# Side-chain replacements in an antibody Fv against Spo0A

The target is the sporulation initiation factor Spo0A from Erysipelotrichaceae.

Target sequence: MEDVIMQQIVNIIAKDENRREEEVYQDMCVAIDCAYDHEDASIREQWRKIPHAQDKPTPQEVIAYFADNLQVHSNVRNFQK

Starting Fv, numbered sequentially along each chain: VH: QVQLVQSEAEVKKPGSSVKVSCKASGGTSNTPIDSWVRQAPGQGLEWMGGIYPNSGRTNYAQKFQGRVTITADKSTSTAYMELSSLRSEDTAVYYCARLVYIIDSDRAIQFVYWGQGTLVTVSS VL: DIQMTQSPSSLSASVGDRVTITCRASQSIIYSLNWYQQKPGKAPKLLIYAASNLQSGVPSRFSGSGSGTDFTLTISSLQPEDFATYYCQQQYSSIYTFGQGTKVEIK

Predicted complex (target, then binder):
Amino acid sequence: MEDVIMQQIVNIIAKDENRREEEVYQDMCVAIDCAYDHEDASIREQWRKIPHAQDKPTPQEVIAYFADNLQVHSNVRNFQK
Amino acid sequence: QVQLVQSEAEVKKPGSSVKVSCKASGGTSNTPIDSWVRQAPGQGLEWMGGIYPNSGRTNYAQKFQGRVTITADKSTSTAYMELSSLRSEDTAVYYCARLVYIIDSDRAIQFVYWGQGTLVTVSS
Amino acid sequence: DIQMTQSPSSLSASVGDRVTITCRASQSIIYSLNWYQQKPGKAPKLLIYAASNLQSGVPSRFSGSGSGTDFTLTISSLQPEDFATYYCQQQYSSIYTFGQGTKVEIK
């Protein structure tokens, strides 16, 4: 269910950027890993506010968090970077 | 280029503890994730646990929860894995492994670097 | 912990054969799957990351596919240096579980 929505989002981004879905999803996961253990503690603290079922947030959880906080468009673009 | 050098092989008695070190040299600023993986003779790879080097946060496989402790000393670029209450089935080669991300042309590329392995033998 | 099940546990093949190894996750891991090669007495070597991305220096006869729970490693034309044990590993959670391995032997 969440995976279906996530695959739709990844598909849209991949088409828009002319990239493979696997690369797009990998970039999201890497961005989260880098932010979650960022050398700057203030960045780590921001990302730890994102609810997560496991030991770190998934791309699905990050997108859901920002969608609920009415910051979806600007934060989704930054997330991809 | 990252190089990981592990401490020497050890022979331990049941019920004791072992602490294996892994010293990194060379490297990258991209946030590595350090893992410990073991392999018993003739068996497969078994992920034990990992540490985020900046925060020091650890994650352990359920099988090892309560017996394994992973630490890191950033000032010496050395990670440690300590396994307590050793049993004969803990006889294995213990590897440290470092996951590294490289950003190339706005793509994330993975590299994994491995230590040489440390044989720990548990026998009475 | 997410369980990873490889099939087959071992196989025998000849040089030039097409070899297919499968890996199944106990839950969806989307694309977060790596493949490793290990030869006796050596540390494992990363072949493929994120299901289908070939690592630098890995021959193009290796390919990966799949998403969700079912993944495949394919060697299109087996070479003598490819006789080894192959492992999948998930990176979806921070508990980076390996499959049990698939030994590829000479027939």

All structures and binding changes are computed predictions, not measurements.

## 1. VH Y52E

Following VH Y52E, the Fv is predicted to bind much less tightly than the starting design. VH Tyr52, in CDR-H2, lies against target Asp37. The mutant cannot be placed reliably, but repulsion between two neighbouring carboxylates is a plausible cause.

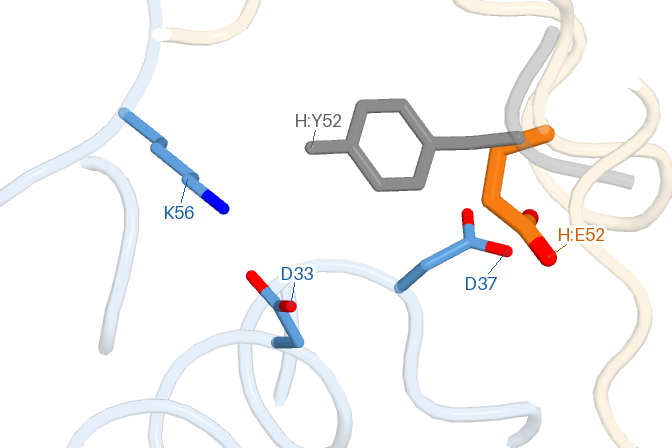
VH Y52E overlaid on the earlier pose, with the old side chain gray, the new one orange and target Asp33, Asp37 and Lys56 blue. In every panel, a dashed line is a polar contact in that particular model; the text goes by what most predictions agree on, which may be fewer bonds.

## 2. VL Y92F

The affinity prediction for VL Y92F shows little departure from the starting design. In CDR-L3, phenylalanine preserves the ring's contact with target Thr58 but lacks the hydroxyl that bonds to target Gln60. That hydrogen bond seems dispensable, and tyrosine stays.

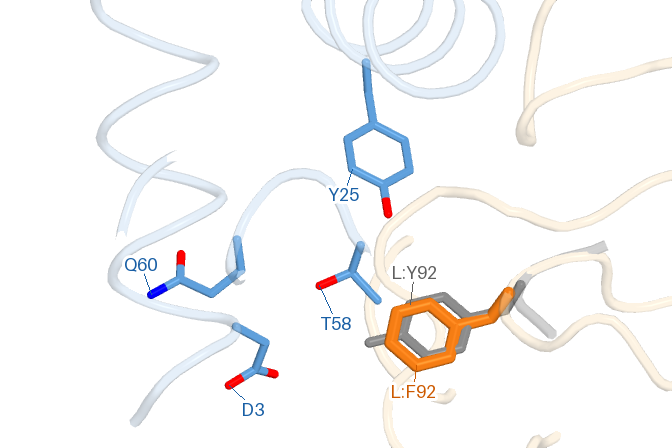
VL Y92F with target Tyr25, Thr58 and Gln60.

## 3. VH S55K

VH S55K is modelled next, and it appears to impair binding severely. VH Ser55, in CDR-H2, hydrogen-bonds to target Asp37 and Arg48 and rests against target Arg44. The mutant's pose is uncertain, but a long cation probably sits poorly beside two arginines.

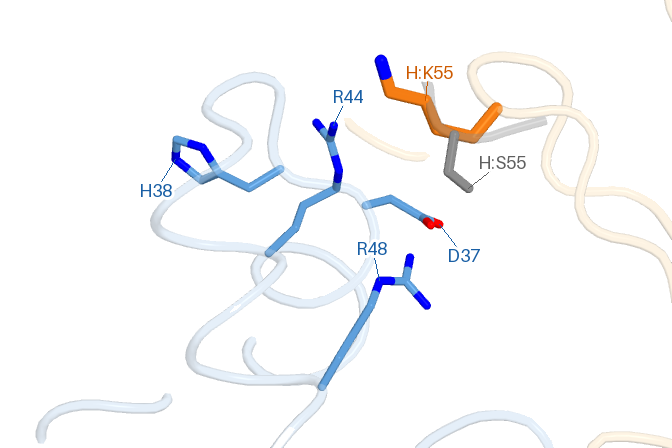
VH S55K with target Asp37, Arg44 and Arg48.

## 4. VL Y92R

Of the starting design and the VL Y92R mutant, the better predicted binder is the starting design, by far. No dependable pose emerges. Since phenylalanine is tolerated, the site beside target Thr58 may prefer an aromatic ring to a flexible, charged chain.

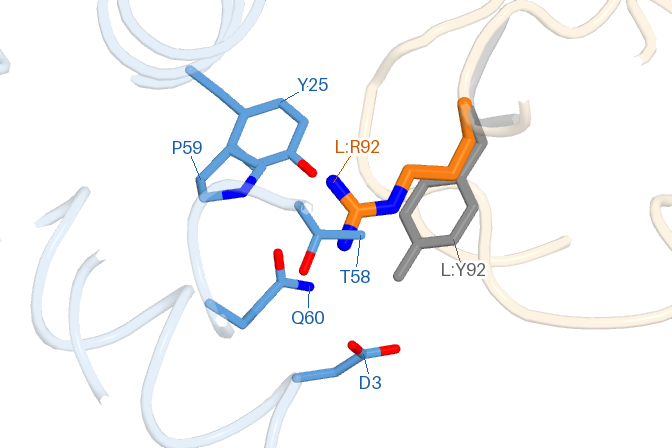
VL Y92R overlaid on the earlier pose, with target Thr58, Pro59 and Gln60.

## 5. VH I103Y + VL I30F

After VH I103Y + VL I30F, the Fv is expected to bind more tightly. In CDR-L1, VL Phe30 keeps isoleucine's contacts with target Asp3 and Tyr25 and also reaches target Met6 and Gln60, while VL Tyr31 gains a hydrogen bond to target Gln7. VH residue 103, in CDR-H3, only grazes the target in either form. Fuller packing by the phenyl ring is the likelier explanation, though this pair cannot establish it. Both replacements are carried forward.

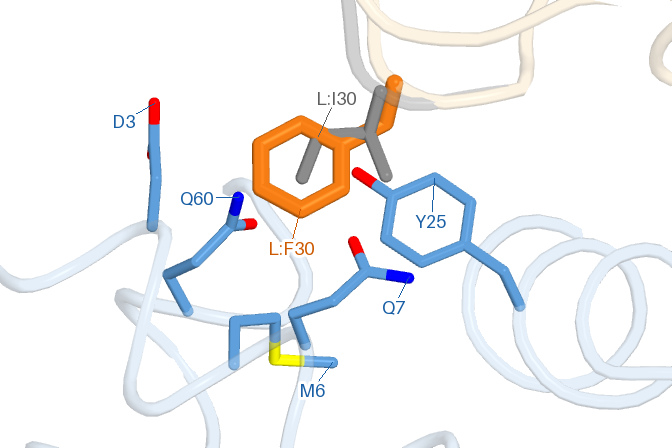
VL I30F with target Asp3, Met6, Gln7, Tyr25 and Gln60.

## 6. VH R57Q + VL F30R

Following VH R57Q + VL F30R, predicted binding is much weaker than for the best design so far. In CDR-H2, VH Gln57 replaces a like-charge approach to target Arg48 with a hydrogen bond, and also bonds to the target Asp55 backbone. VL Arg30 bonds to target Gln7 and still meets Tyr25, but gives up Asp3, Met6 and Gln60. VH Tyr101 also loses its bond to target Asp33. The new polar contacts seem not to repay these losses, although neither replacement can be blamed alone.

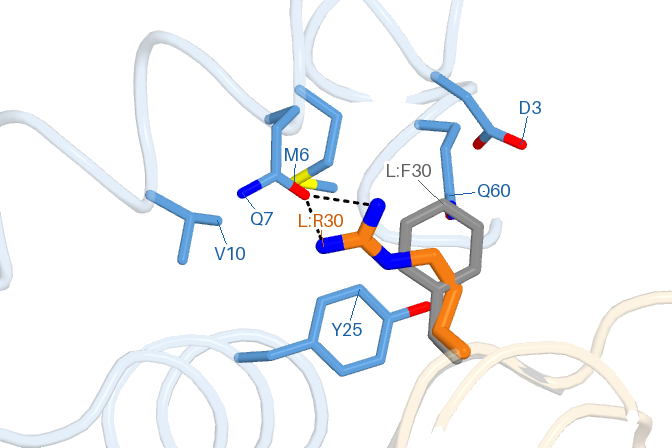
VL F30R with target Asp3, Met6, Gln7, Tyr25 and Gln60.

## 7. VL A50N

The affinity prediction for VL A50N is a decline from the best design so far. In CDR-L2, asparagine keeps alanine's contact with target Gln26 and adds a hydrogen bond to the target Glu22 backbone. However, target Gln26 switches its hydrogen bond from VH Gln110 to the backbone of VH Ala108. The larger side chain may disturb a snug arrangement, so alanine stays.

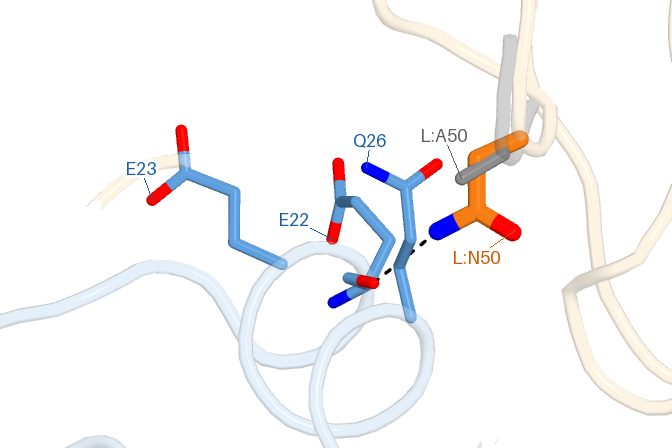
VL A50N with target Glu22, Glu23 and Gln26.

## 8. VH Y101S + VH D106S

The modelled pair is VH Y101S + VH D106S, and it appears to impair binding greatly. Both positions lie in CDR-H3. VH Tyr101 covers target Val30 and Asp33 and hydrogen-bonds to the latter, whereas serine reaches only Val30. Target Gln26 also loses contacts with VH Gln110 and VL Tyr49. VH residue 106 is peripheral before and after, which makes the missing ring the probable, though unisolated, cause.

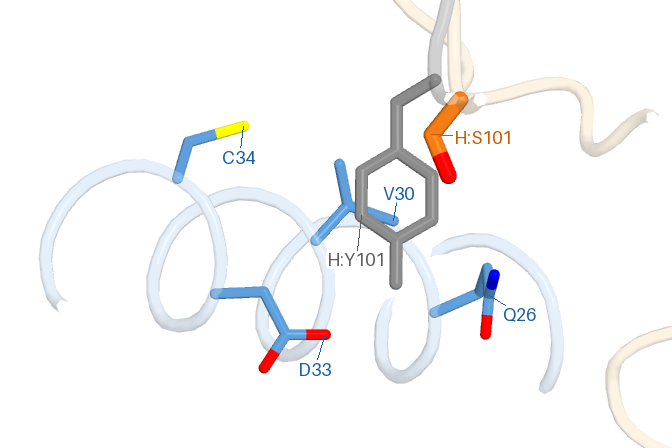
VH Y101S with target Gln26, Val30, Asp33 and Cys34.

## 9. VL N53L

Of the best design so far and the VL N53L mutant, the better predicted binder is the mutant. This CDR-L2 position trades a hydrogen bond to target Arg20 for packing against target Arg20, Glu22 and Glu23. Charged side chains have nonpolar stems, and covering them may be worth more than a hydrogen bond for which water competes. Leucine is retained.

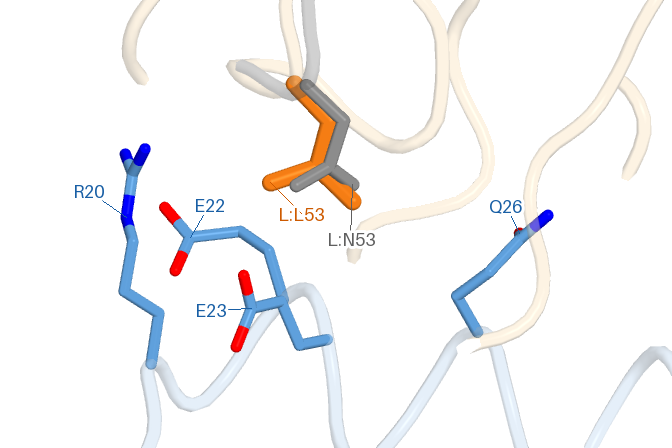
VL N53L with target Arg20, Glu22 and Glu23.

## 10. VH S55T + VL Y96N

After VH S55T + VL Y96N, the Fv is expected to bind about as before. Threonine preserves serine's hydrogen bonds to target Asp37 and packs against it too. VL residue 96, in CDR-L3, loses only a marginal contact with target Lys56. Elsewhere, VH Tyr52 gains bonds to target Asp33 and Lys56 while VH Asn54 leaves target His38 and Glu39, so the changes may cancel. Neither replacement is kept.

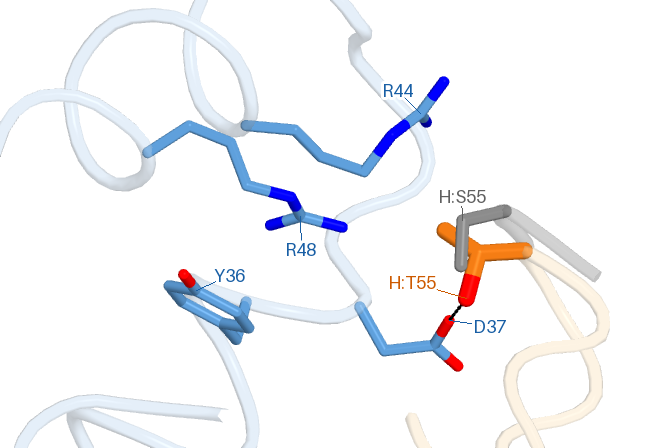
VH S55T with target Asp37, Arg44 and Arg48.

## 11. VH Y52K + VH P53L

Following VH Y52K + VH P53L, the Fv is predicted to bind more tightly. VH Lys52 lies against target Asp37 as tyrosine does, while VH Leu53 makes no lasting contact. CDR-H2 also changes its hold on Asp37: VH Asn54 lets go, VH Ser55 packs against it and VH Arg57 forms a salt bridge. VH Thr31 now meets target Cys34.

A cation suits this acidic site, consistent with the glutamate result, but removing proline may also free the loop, and the effects cannot be separated. Both replacements are carried forward.

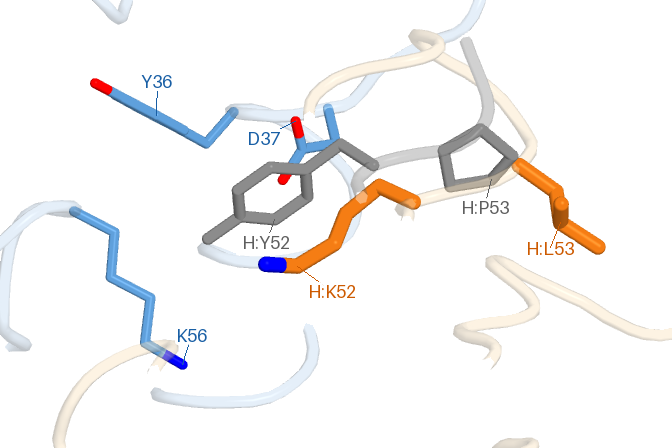
VH Y52K + VH P53L with target Tyr36, Asp37 and Lys56.

## 12. VH D106Y + VL L53S

The affinity prediction for VH D106Y + VL L53S is essentially level with the best design so far. VH Tyr106 gains a backbone hydrogen bond to target Arg19, while VL Ser53 abandons leucine's packing and only brushes target Glu23. VH Tyr101 loses its bond to target Asp33. Gain and loss may offset each other, or leucine may matter less in this background. The pair is set aside.

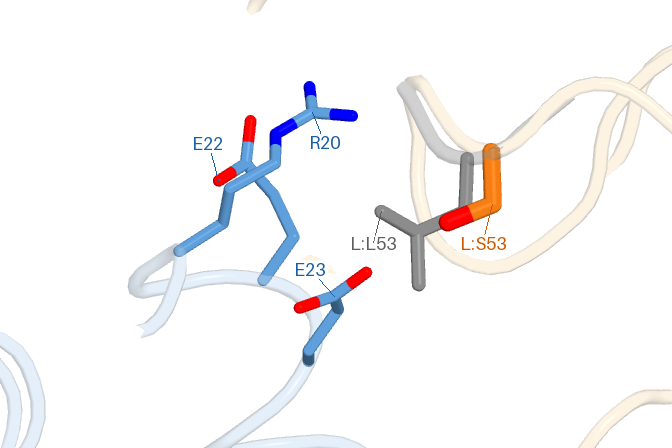
VL L53S with target Arg20, Glu22 and Glu23.

## 13. VH S55G

VH S55G is modelled here, and it appears to leave binding unaffected. Glycine forfeits serine's contacts with target Asp37, but VH Thr31 and VH Asn54 pick up contacts with that residue, perhaps compensating. Small size seems to matter more here than the hydroxyl. Serine stays.

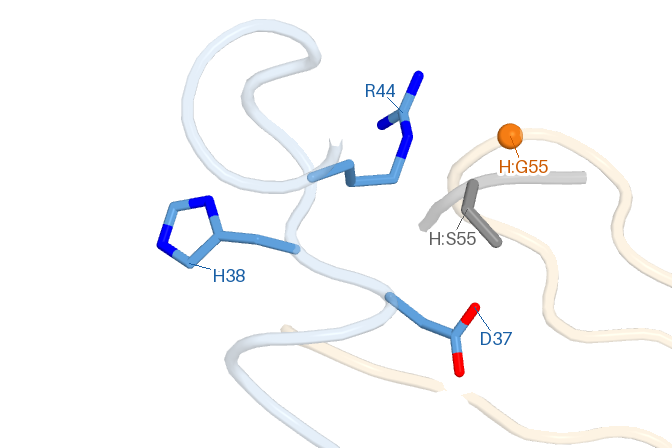
VH S55G with target Asp37, His38 and Arg44.

## 14. VH Y103I

Of the best design so far and the VH Y103I mutant, neither is predicted to bind better. Restoring isoleucine removes only glancing contacts with target Val30 and Cys34 at this position. This supports VL Phe30 as the source of the gain in mutant 5. Tyrosine remains.

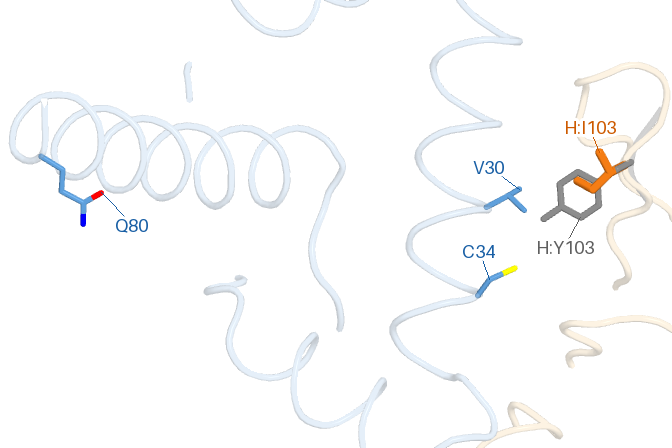
VH Y103I with target Val30, Cys34 and Gln80.

## 15. VL Y49Q

After VL Y49Q, the Fv is expected to bind much as before. This framework position exchanges ring packing on target Gln26 for a hydrogen bond to it, and Gln26 again switches from VH Gln110 to the VH Ala108 backbone. That switch alone therefore cannot explain the decline with VL A50N. The replacement is not kept.

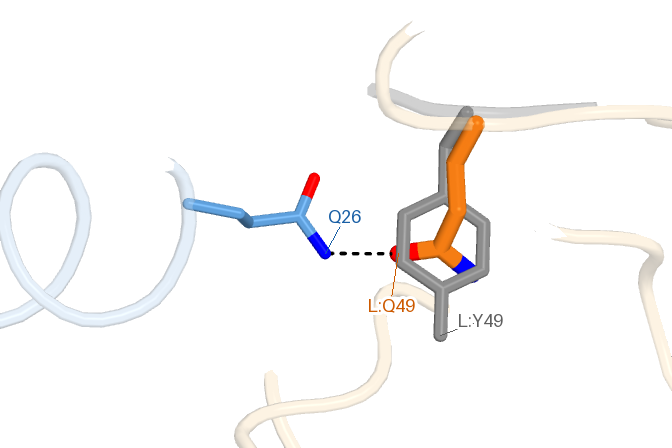
VL Y49Q with target Gln26.

## 16. VL S94D

Following VL S94D, the Fv is predicted to bind about as tightly as the best design so far. In CDR-L3, aspartate gives up serine's hydrogen bonds to target Asp55 and forms a salt bridge with target Lys56. It also sits near target Asp33 and Asp55, and both VH Arg57 and VH Arg107 lose a salt bridge. Attraction and repulsion plausibly balance, and serine stays.

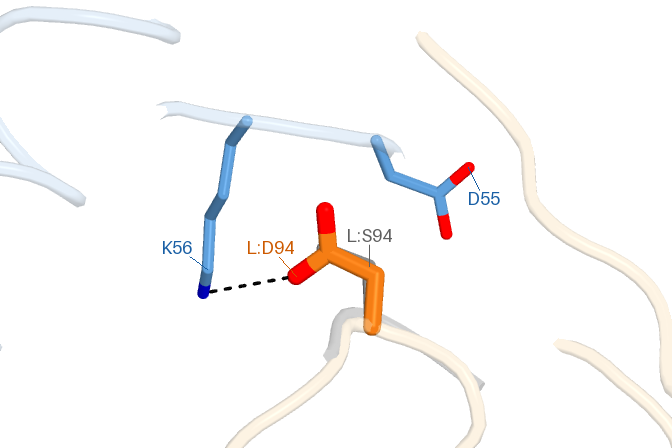
VL S94D with target Asp55 and Lys56.

## 17. VH N54K + VH R57G

The affinity prediction for VH N54K + VH R57G is a decline from the best design so far. VH Lys54 keeps the contact with target Glu39 and adds packing and a backbone hydrogen bond at target Asp37. Glycine, however, removes the salt bridges from VH Arg57 to target Asp37 and Asp55, and its packing on Tyr36. That loss probably dominates, though the pair leaves it unproven. Both are dropped.

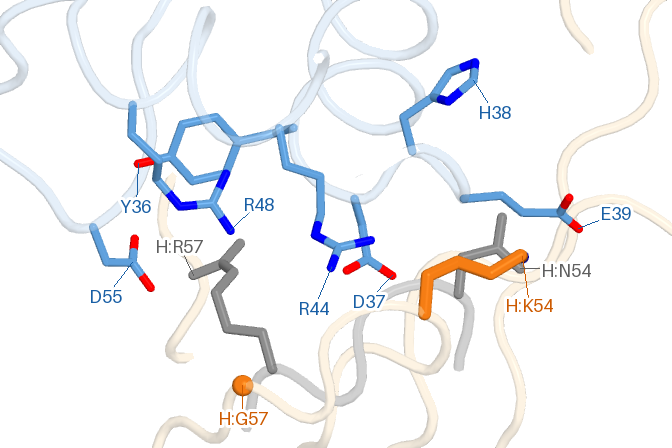
VH N54K + VH R57G with target Tyr36, Asp37, Glu39, Arg48 and Asp55.

## The final design and the target's preferences

The best design overall is mutant 11, which carries VH Y52K + VH P53L + VH I103Y and VL I30F + VL N53L. It is predicted to bind far better than the starting Fv, with a confidently modelled interface.

Final Fv: VH: QVQLVQSEAEVKKPGSSVKVSCKASGGTSNTPIDSWVRQAPGQGLEWMGGIKLNSGRTNYAQKFQGRVTITADKSTSTAYMELSSLRSEDTAVYYCARLVYIYDSDRAIQFVYWGQGTLVTVSS VL: DIQMTQSPSSLSASVGDRVTITCRASQSIFYSLNWYQQKPGKAPKLLIYAASLLQSGVPSRFSGSGSGTDFTLTISSLQPEDFATYYCQQQYSSIYTFGQGTKVEIK

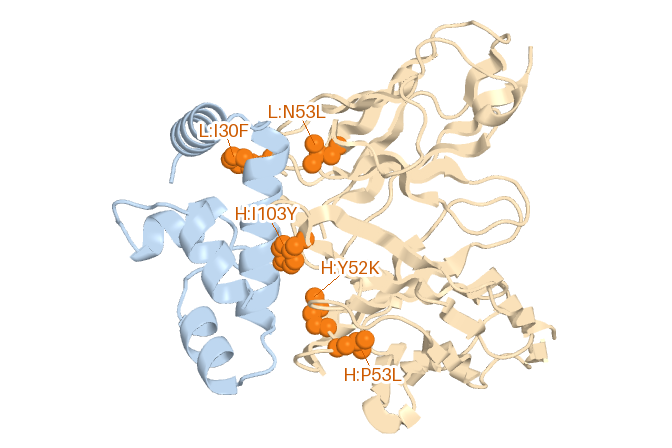
The final complex, with the target pale blue, the Fv pale orange and the replaced side chains as orange spheres.

Around target Asp37 and Asp55, the predictions favor a positively charged CDR-H2, with VH Lys52 (alongside VH Leu53) and VH Arg57. Between them, VH residue 55 should stay small, since it faces target Arg44 and Arg48.

Elsewhere they favor packing: phenylalanine at VL 30 against target Met6 and Tyr25, an aromatic ring at VL 92 against target Thr58, tyrosine at VH 101 over target Val30 and Asp33, and probably leucine at VL 53 across target Arg20, Glu22 and Glu23. Alanine suits VL 50 beside target Gln26, while VH 103, VL 49 and VL 94 tolerate the alternatives tried.

The predictions argue against glutamate at VH 52, lysine at VH 55, arginine at VL 92 and asparagine at VL 50. With less certainty, because the replacements come in pairs, they also discourage removing VH Arg57, VH Tyr101 or VL Phe30. On this target, an added hydrogen bond is not by itself a sign of better predicted binding.